The surface of GrpE that this nanobody covers has two parts: helices with exposed hydrophobic side chains beside an acidic loop, and strands offering backbone groups for hydrogen bonds. GrpE, here from Alphaproteobacteria, is the nucleotide exchange factor of the chaperone DnaK.

The target sequence is: MIGCSMSKNKDDELGDIDIEINVDKEDVNEEQPDILQLTNLAKKIEEQEGIISGLKNEKLVARADAVNANKRADKRIADSTRYANTNICKSLLDVSDNLKRAIISIPDEFIDHEVVKKLVTGVQMTSKELTNVLEVNGVKKIKSLHEKFDPNIHQAIQKVDTEEYEPGIVIEVIQDGFMIFDRLLRPAMVTVSQKPSKE

The starting nanobody is: QVQLVESGGGLVQAEGSLRLSCLVSGDSDSLNNVGWYRQAPGKQREFVARIEALGITKYADSVRGRFTISKDNSKKTLYLQMGSLQPEDTAVYYCRLIEYGWYWGQGTQVTVSS

A model of the two together, with the target as the first chain:
């Protein structure tokens, strides 16, 4: 049976240059060519075993990489579903703010006007219902007043000198901040205490 | 639930001074828009002064220059410093949290004698 020793190059079976055995033709008989051929085949077998071992390792790494890629994809799908409503919820915060602003904008001469009082009550009920809808969708207000200032969830728009608080405490919330589940939807805009300066 | 307690009223001579206090208790997130109002006998309740977000103050024309509104966030207390009091300032004085709709205190009586 013809093997790879027939000059046909197959990378899987035989290398054509194996051993630089000193081919001393004086000590080589026809049985010695058989010995040389066995040595060349043994070298090829060892080389092919090394290649197989390397390919087995590459296969294991590729399988591990595929498992890890699937895990990352599954997490991305779960996160996409969980946060699907983020953009609409963020836009609805502006609507919520505008409802509060509408109540504040009522001129003081209307303070006891019965028609205006009914309107404000309706606006307040609408504002509460919007807040409930946001909460059902995982949107929660950031607790900010009297808490330590945290630049990851708060935005300081004013600092006030005071001795009544330690420095860096939120003493006024100008605009509420919100989380959607564990992500920041918008930071709270706050006034922060600071140490009074010397005169 | 939010509660408002006014104090500091009393009887004072014309040209005298008083300082009113309003303690805010309960679950309130903000004192950004708070004010003082008053009601004289037989009259409708009228605006006196308010303090808005960022410390912006507004006053009724009848009290501008004589009254000063202020707040203390740490004590959750609203103040009205009243100076140069006149008999026309006699009224029940109320504090209000504007953002929470129509939350009023029970009022504190101020009486200015001539």

All structures and binding outcomes here are computed, and nothing is measured. Numbering runs sequentially along each chain, without an antibody scheme. Every mutation is in the binder, and each mutant is built on and compared with the baseline, the best design so far.

What does a small polar side chain do in CDR3? G101S leaves predicted binding about the same. Serine, like glycine, only grazes target Q124, whose hydrogen bond moves from the backbone of binder Y100 to that of E99. The starting design remains the baseline.

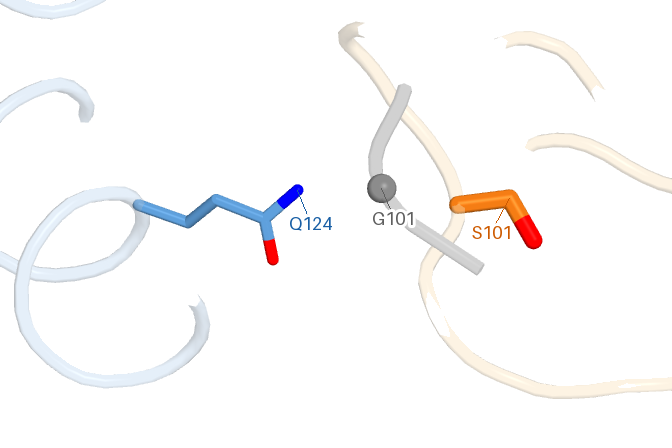
G101S beside target Q124, with the old side chain gray, the new one orange and target residues blue. The close-ups each come from a single predicted structure, whose polar contacts are dashed; the text counts only contacts that most of the models share.

Does CDR1 need its charge at position 29? The calculation is indifferent to D29Y, which is set aside. A salt bridge with target K141 gives way to a light touch on target L145, suggesting that this bridge is dispensable.

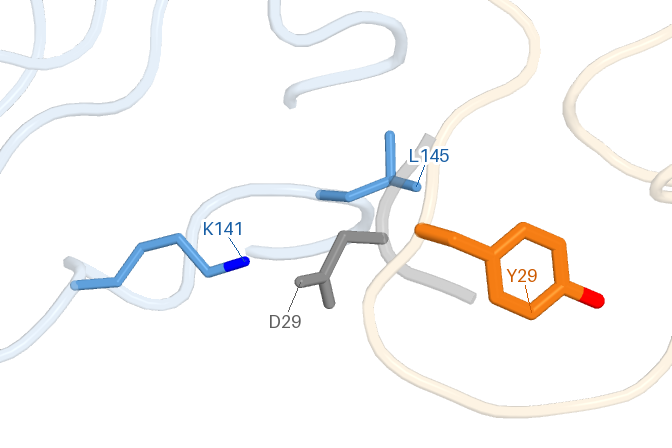
D29Y with target K141 and L145.

What about a hydrophobic residue next door? S28V makes no appreciable difference to predicted binding and is not kept. Neither serine nor valine holds a steady contact with GrpE, and the contacts that shift elsewhere seem to have little net effect.

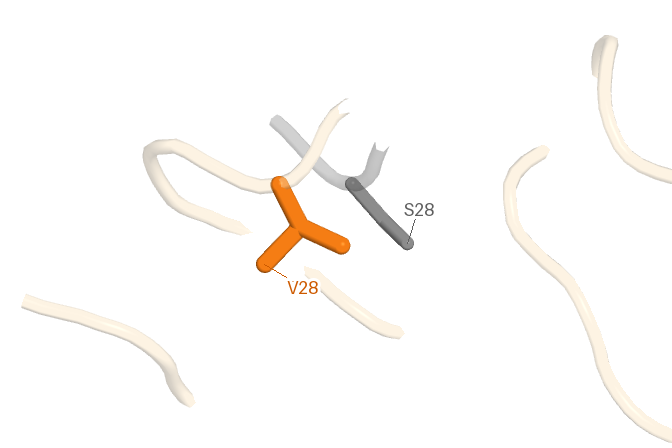
S28V, with no target residue close enough to draw.

Can CDR3 take a pair of arginines? G101R with W102R is strongly disfavored by the calculation. In the baseline, binder W102 lies against target I111, K117 and V120, while the mutant cannot be placed reliably. Putting charge on a largely hydrophobic patch is a plausible cause, but the two mutations cannot be separated.

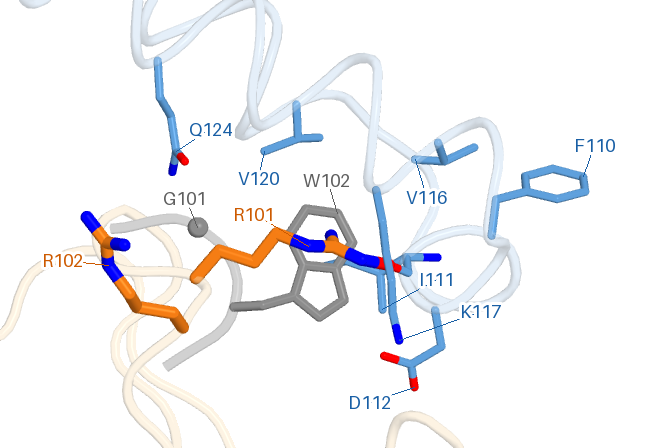
G101R and W102R with target residues including I111, K117, V120 and Q124.

What happens when D29Y returns alongside L54T in CDR2? The pair is predicted to impair binding severely. Binder L54 normally rests on target I157, Q158 and I174, with a backbone hydrogen bond to target E172, but the mutant yields no dependable complex. Since D29Y alone is neutral, suspicion falls on the shorter, more polar threonine, though a joint effect remains possible.

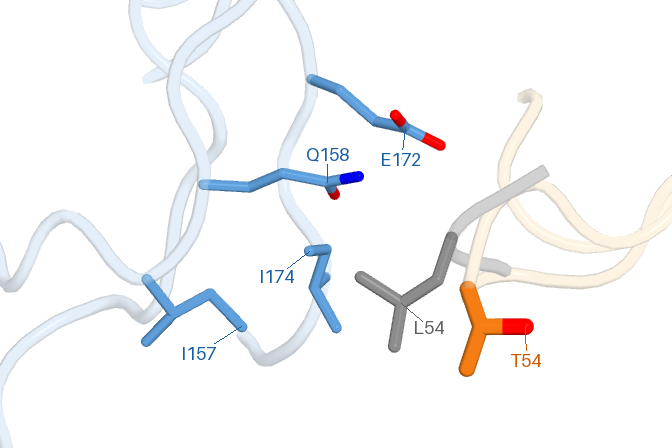
L54T with target I157, Q158, E172 and I174.

How does the neighboring glycine respond to gaining a side chain? G55S is predicted to improve binding and enters the baseline. Glycine has no steady contact, and serine merely brushes target E172. Farther away, binder Y100 trades its backbone bond to target Q124 for packing against target K100 and S127, and binder W102 reaches target I103. The benefit may therefore come from how the whole nanobody sits.

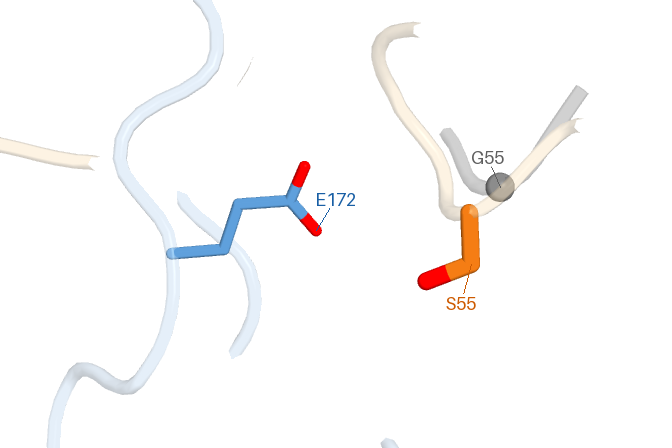
G55S beside target E172.

Would an aromatic ring suit position 32 in CDR1? The calculation disfavors N32F. Asparagine hydrogen-bonds to the backbone of target V173, whereas phenylalanine only skims target K100, E172, V173 and I174. Loose contact apparently cannot replace a well-placed polar bond.

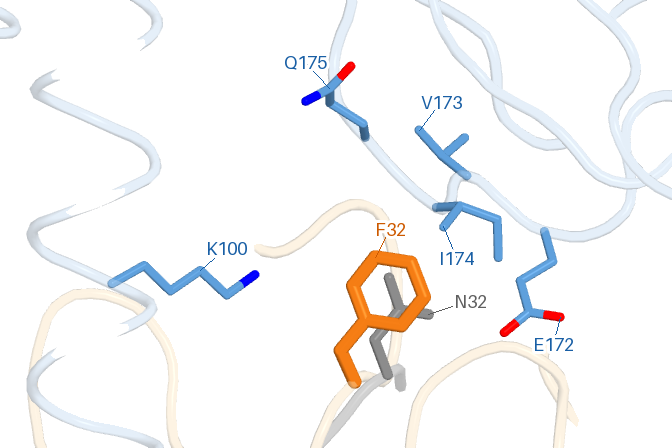
N32F with target K100, E172, V173, I174 and Q175.

And the same ring at position 99 in CDR3? E99F is favored by the calculation and joins G55S in the baseline. Glutamate makes only glancing contact with target K100, and phenylalanine with target K141, while binder R96 loses a salt bridge to target D108. These contacts do not explain the gain.

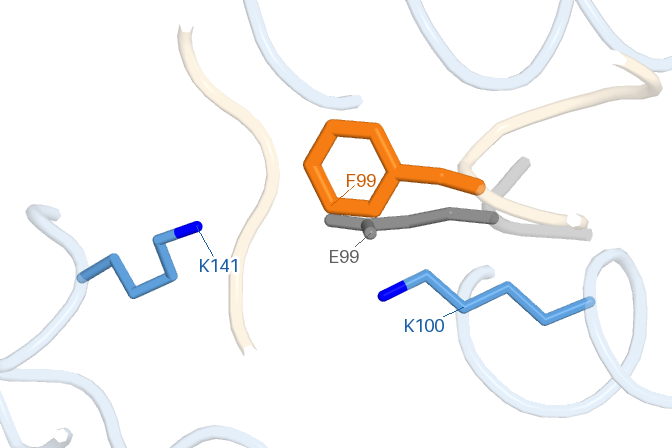
E99F with target K100 and K141.

What comes of combining V34I in CDR1 with Y100N in CDR3? Together they are predicted to improve binding, and both are carried forward. Binder position 34 has no steady target contact either way. Tyrosine's packing against target K100 and S127 becomes asparagine's light contact with target I103, Q124, S127 and K128, and binder W102 gains a hydrogen bond to the backbone of target I103. That bond may help, but neither mutation can take the credit alone.

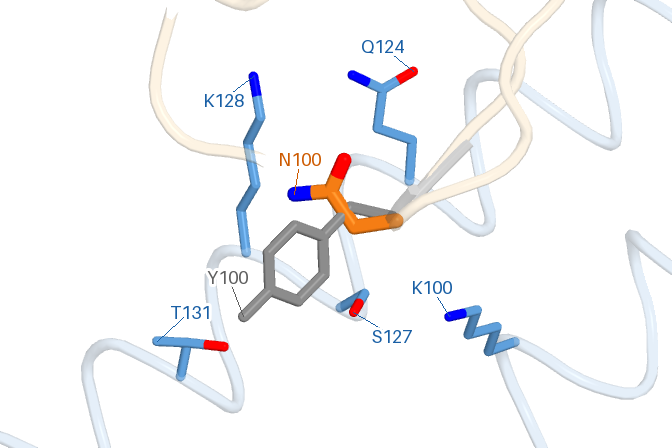
Y100N with target K100, Q124, S127, K128 and T131.

Can the other CDR3 tyrosine also be made smaller? Y103S is predicted to impair binding greatly. Binder Y103 hydrogen-bonds to target Q124 in this baseline, while serine makes no lasting contact, and the bond from binder W102 to the target backbone disappears too. Serine keeps a hydroxyl, so the ring's reach or bulk probably matters.

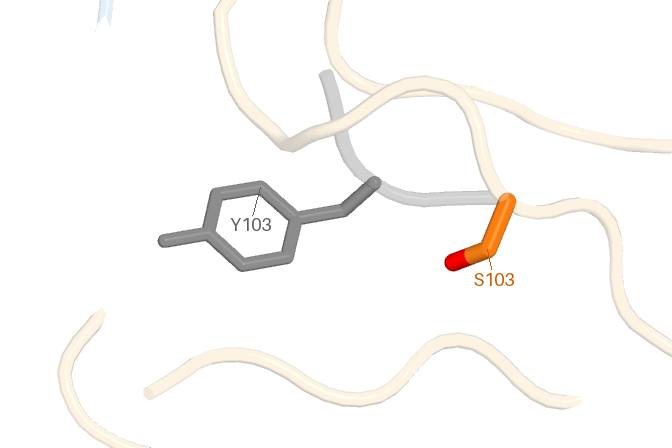
Y103S, with the old binder laid onto the new pose and no target residue near enough to draw.

Suppose that position takes asparagine, in Y103N, together with N100L? This mutant is heavily disfavored by the calculation. Binder N103 loses the tyrosine's bond to target Q124, L100 only grazes that glutamine, and W102 again loses its bond to the target backbone. The resemblance to Y103S implicates the missing tyrosine, although leucine may contribute.

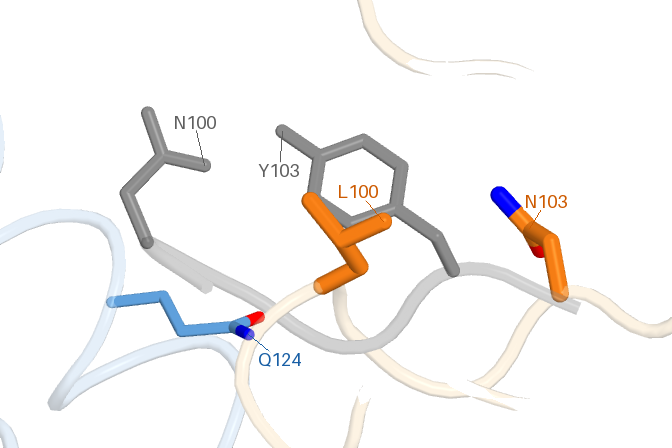
N100L and Y103N near target Q124, with the old binder laid onto the new pose.

How does methionine fare at position 54? With L54M, predicted binding is essentially unchanged, so leucine stays. Methionine preserves the backbone bond to target E172 and the packing against target I174, and also reaches target Q158. The site seems to accept either sizeable hydrophobic side chain.

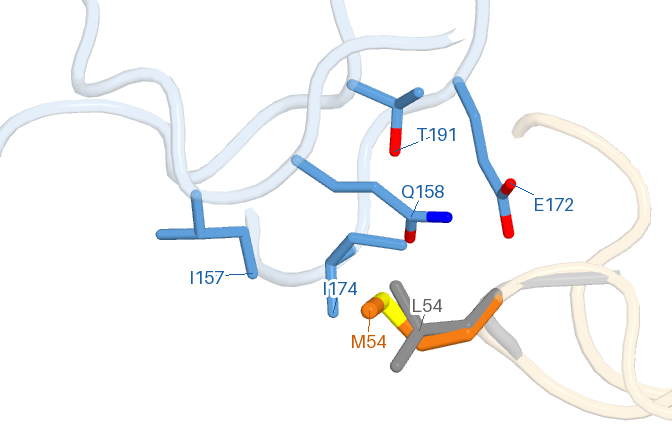
L54M with target I157, Q158, E172, I174 and T191.

What if both CDR1 asparagines become hydrophobic? N32I with N33V is predicted to impair binding sharply. Valine still rests on target I104, as binder N33 does, but isoleucine loses the bond to the backbone of target V173 and finds no steady substitute. Binder W102's bond to the target backbone also goes. As with N32F, losing the amide at position 32 looks costly, though N33V is not tested alone.

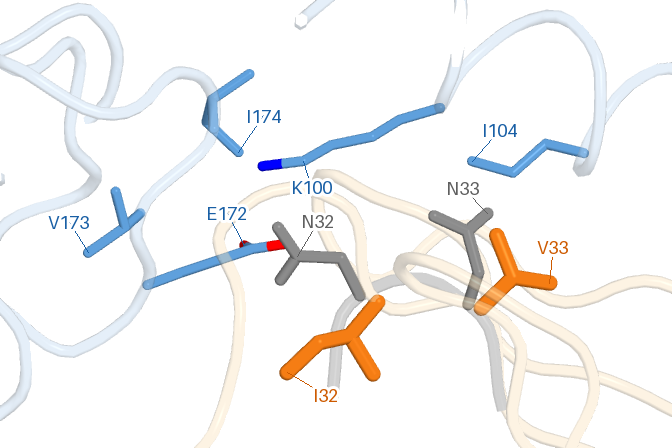
N32I and N33V with target K100, I104, E172, V173 and I174.

What does a long, charged side chain do at position 53? A53R is neither favored nor disfavored by the calculation, and alanine stays. Where alanine brushes target E172 and I174, arginine lies against I174 and hydrogen-bonds to its backbone. Binder S55 also bonds to target E172, but binder N33 loses its packing with target I104, perhaps offsetting the gains.

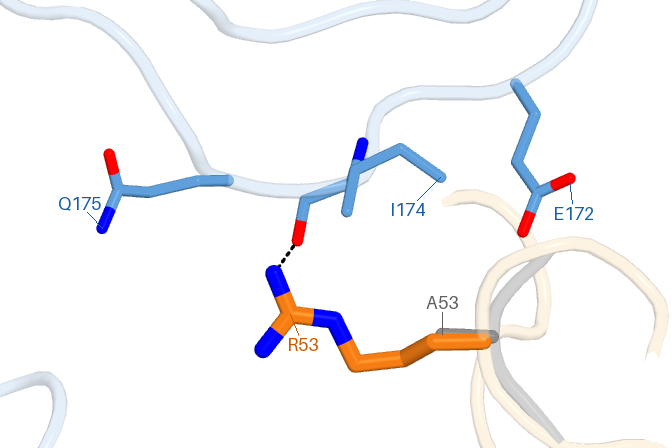
A53R with target E172, I174 and Q175.

Can serine stand in for isoleucine in CDR3? I98S is disfavored by the calculation. Isoleucine nestles against target I103 and I104, which serine hardly reaches, and binder W102 loses its bond to the target backbone. New polar contacts elsewhere apparently fail to repay the lost hydrophobic packing.

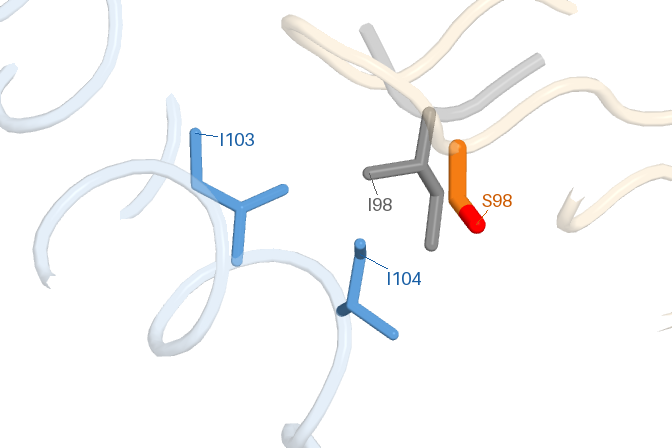
I98S with target I103 and I104.

What does G101N do in company with Y103S? The combination is predicted to impair binding substantially. Binder G101's faint contacts with target I103 and Q124 vanish, as do binder Y103's bond to target Q124 and binder I98's packing against target I103. Y103S is already very costly alone, so we learn only that G101N does not rescue it.

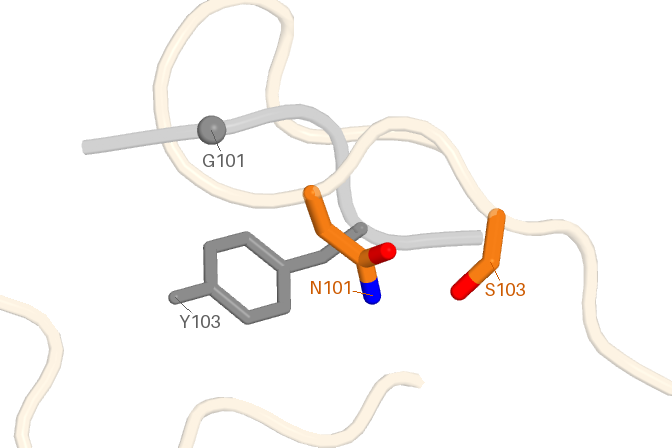
G101N and Y103S, with the old binder laid onto the new pose and no target residue near enough to draw.

The best design carries V34I, G55S, E99F and Y100N. The calculation strongly favors it over the start and models its interface with confidence.

Its sequence is: QVQLVESGGGLVQAEGSLRLSCLVSGDSDSLNNIGWYRQAPGKQREFVARIEALSITKYADSVRGRFTISKDNSKKTLYLQMGSLQPEDTAVYYCRLIFNGWYWGQGTQVTVSS

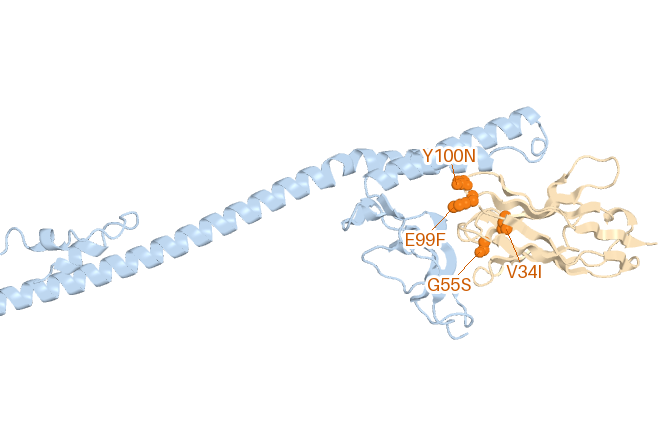
The final complex, with GrpE pale blue, the nanobody pale orange and side chains that differ from the start as orange spheres.

What, then, does GrpE want from a binder? On the helical side, the predictions favor hydrophobic bulk: binder I98 against target I103 and I104, and binder W102 across target I103, I106, I111 and V120, with a hydrogen bond to the I103 backbone. They also favor tyrosine at binder position 103, reaching target Q124. Along the strands, they favor the amide of binder N32 facing the backbone of target V173, and leucine or methionine at binder position 54 over target I174. At the acidic loop, binder Y37, F47 and R50 meet target D108, and binder R45 pairs with target D112, although no mutant tests these positions.

The favored mutations all fall where direct contact is faint or absent: serine at binder position 55, phenylalanine at 99, and isoleucine at 34 paired with asparagine at 100. The predictions argue against making binder N32 hydrophobic, shrinking I98 or Y103 to small polar residues, placing arginines at both 101 and 102, and probably putting threonine at 54.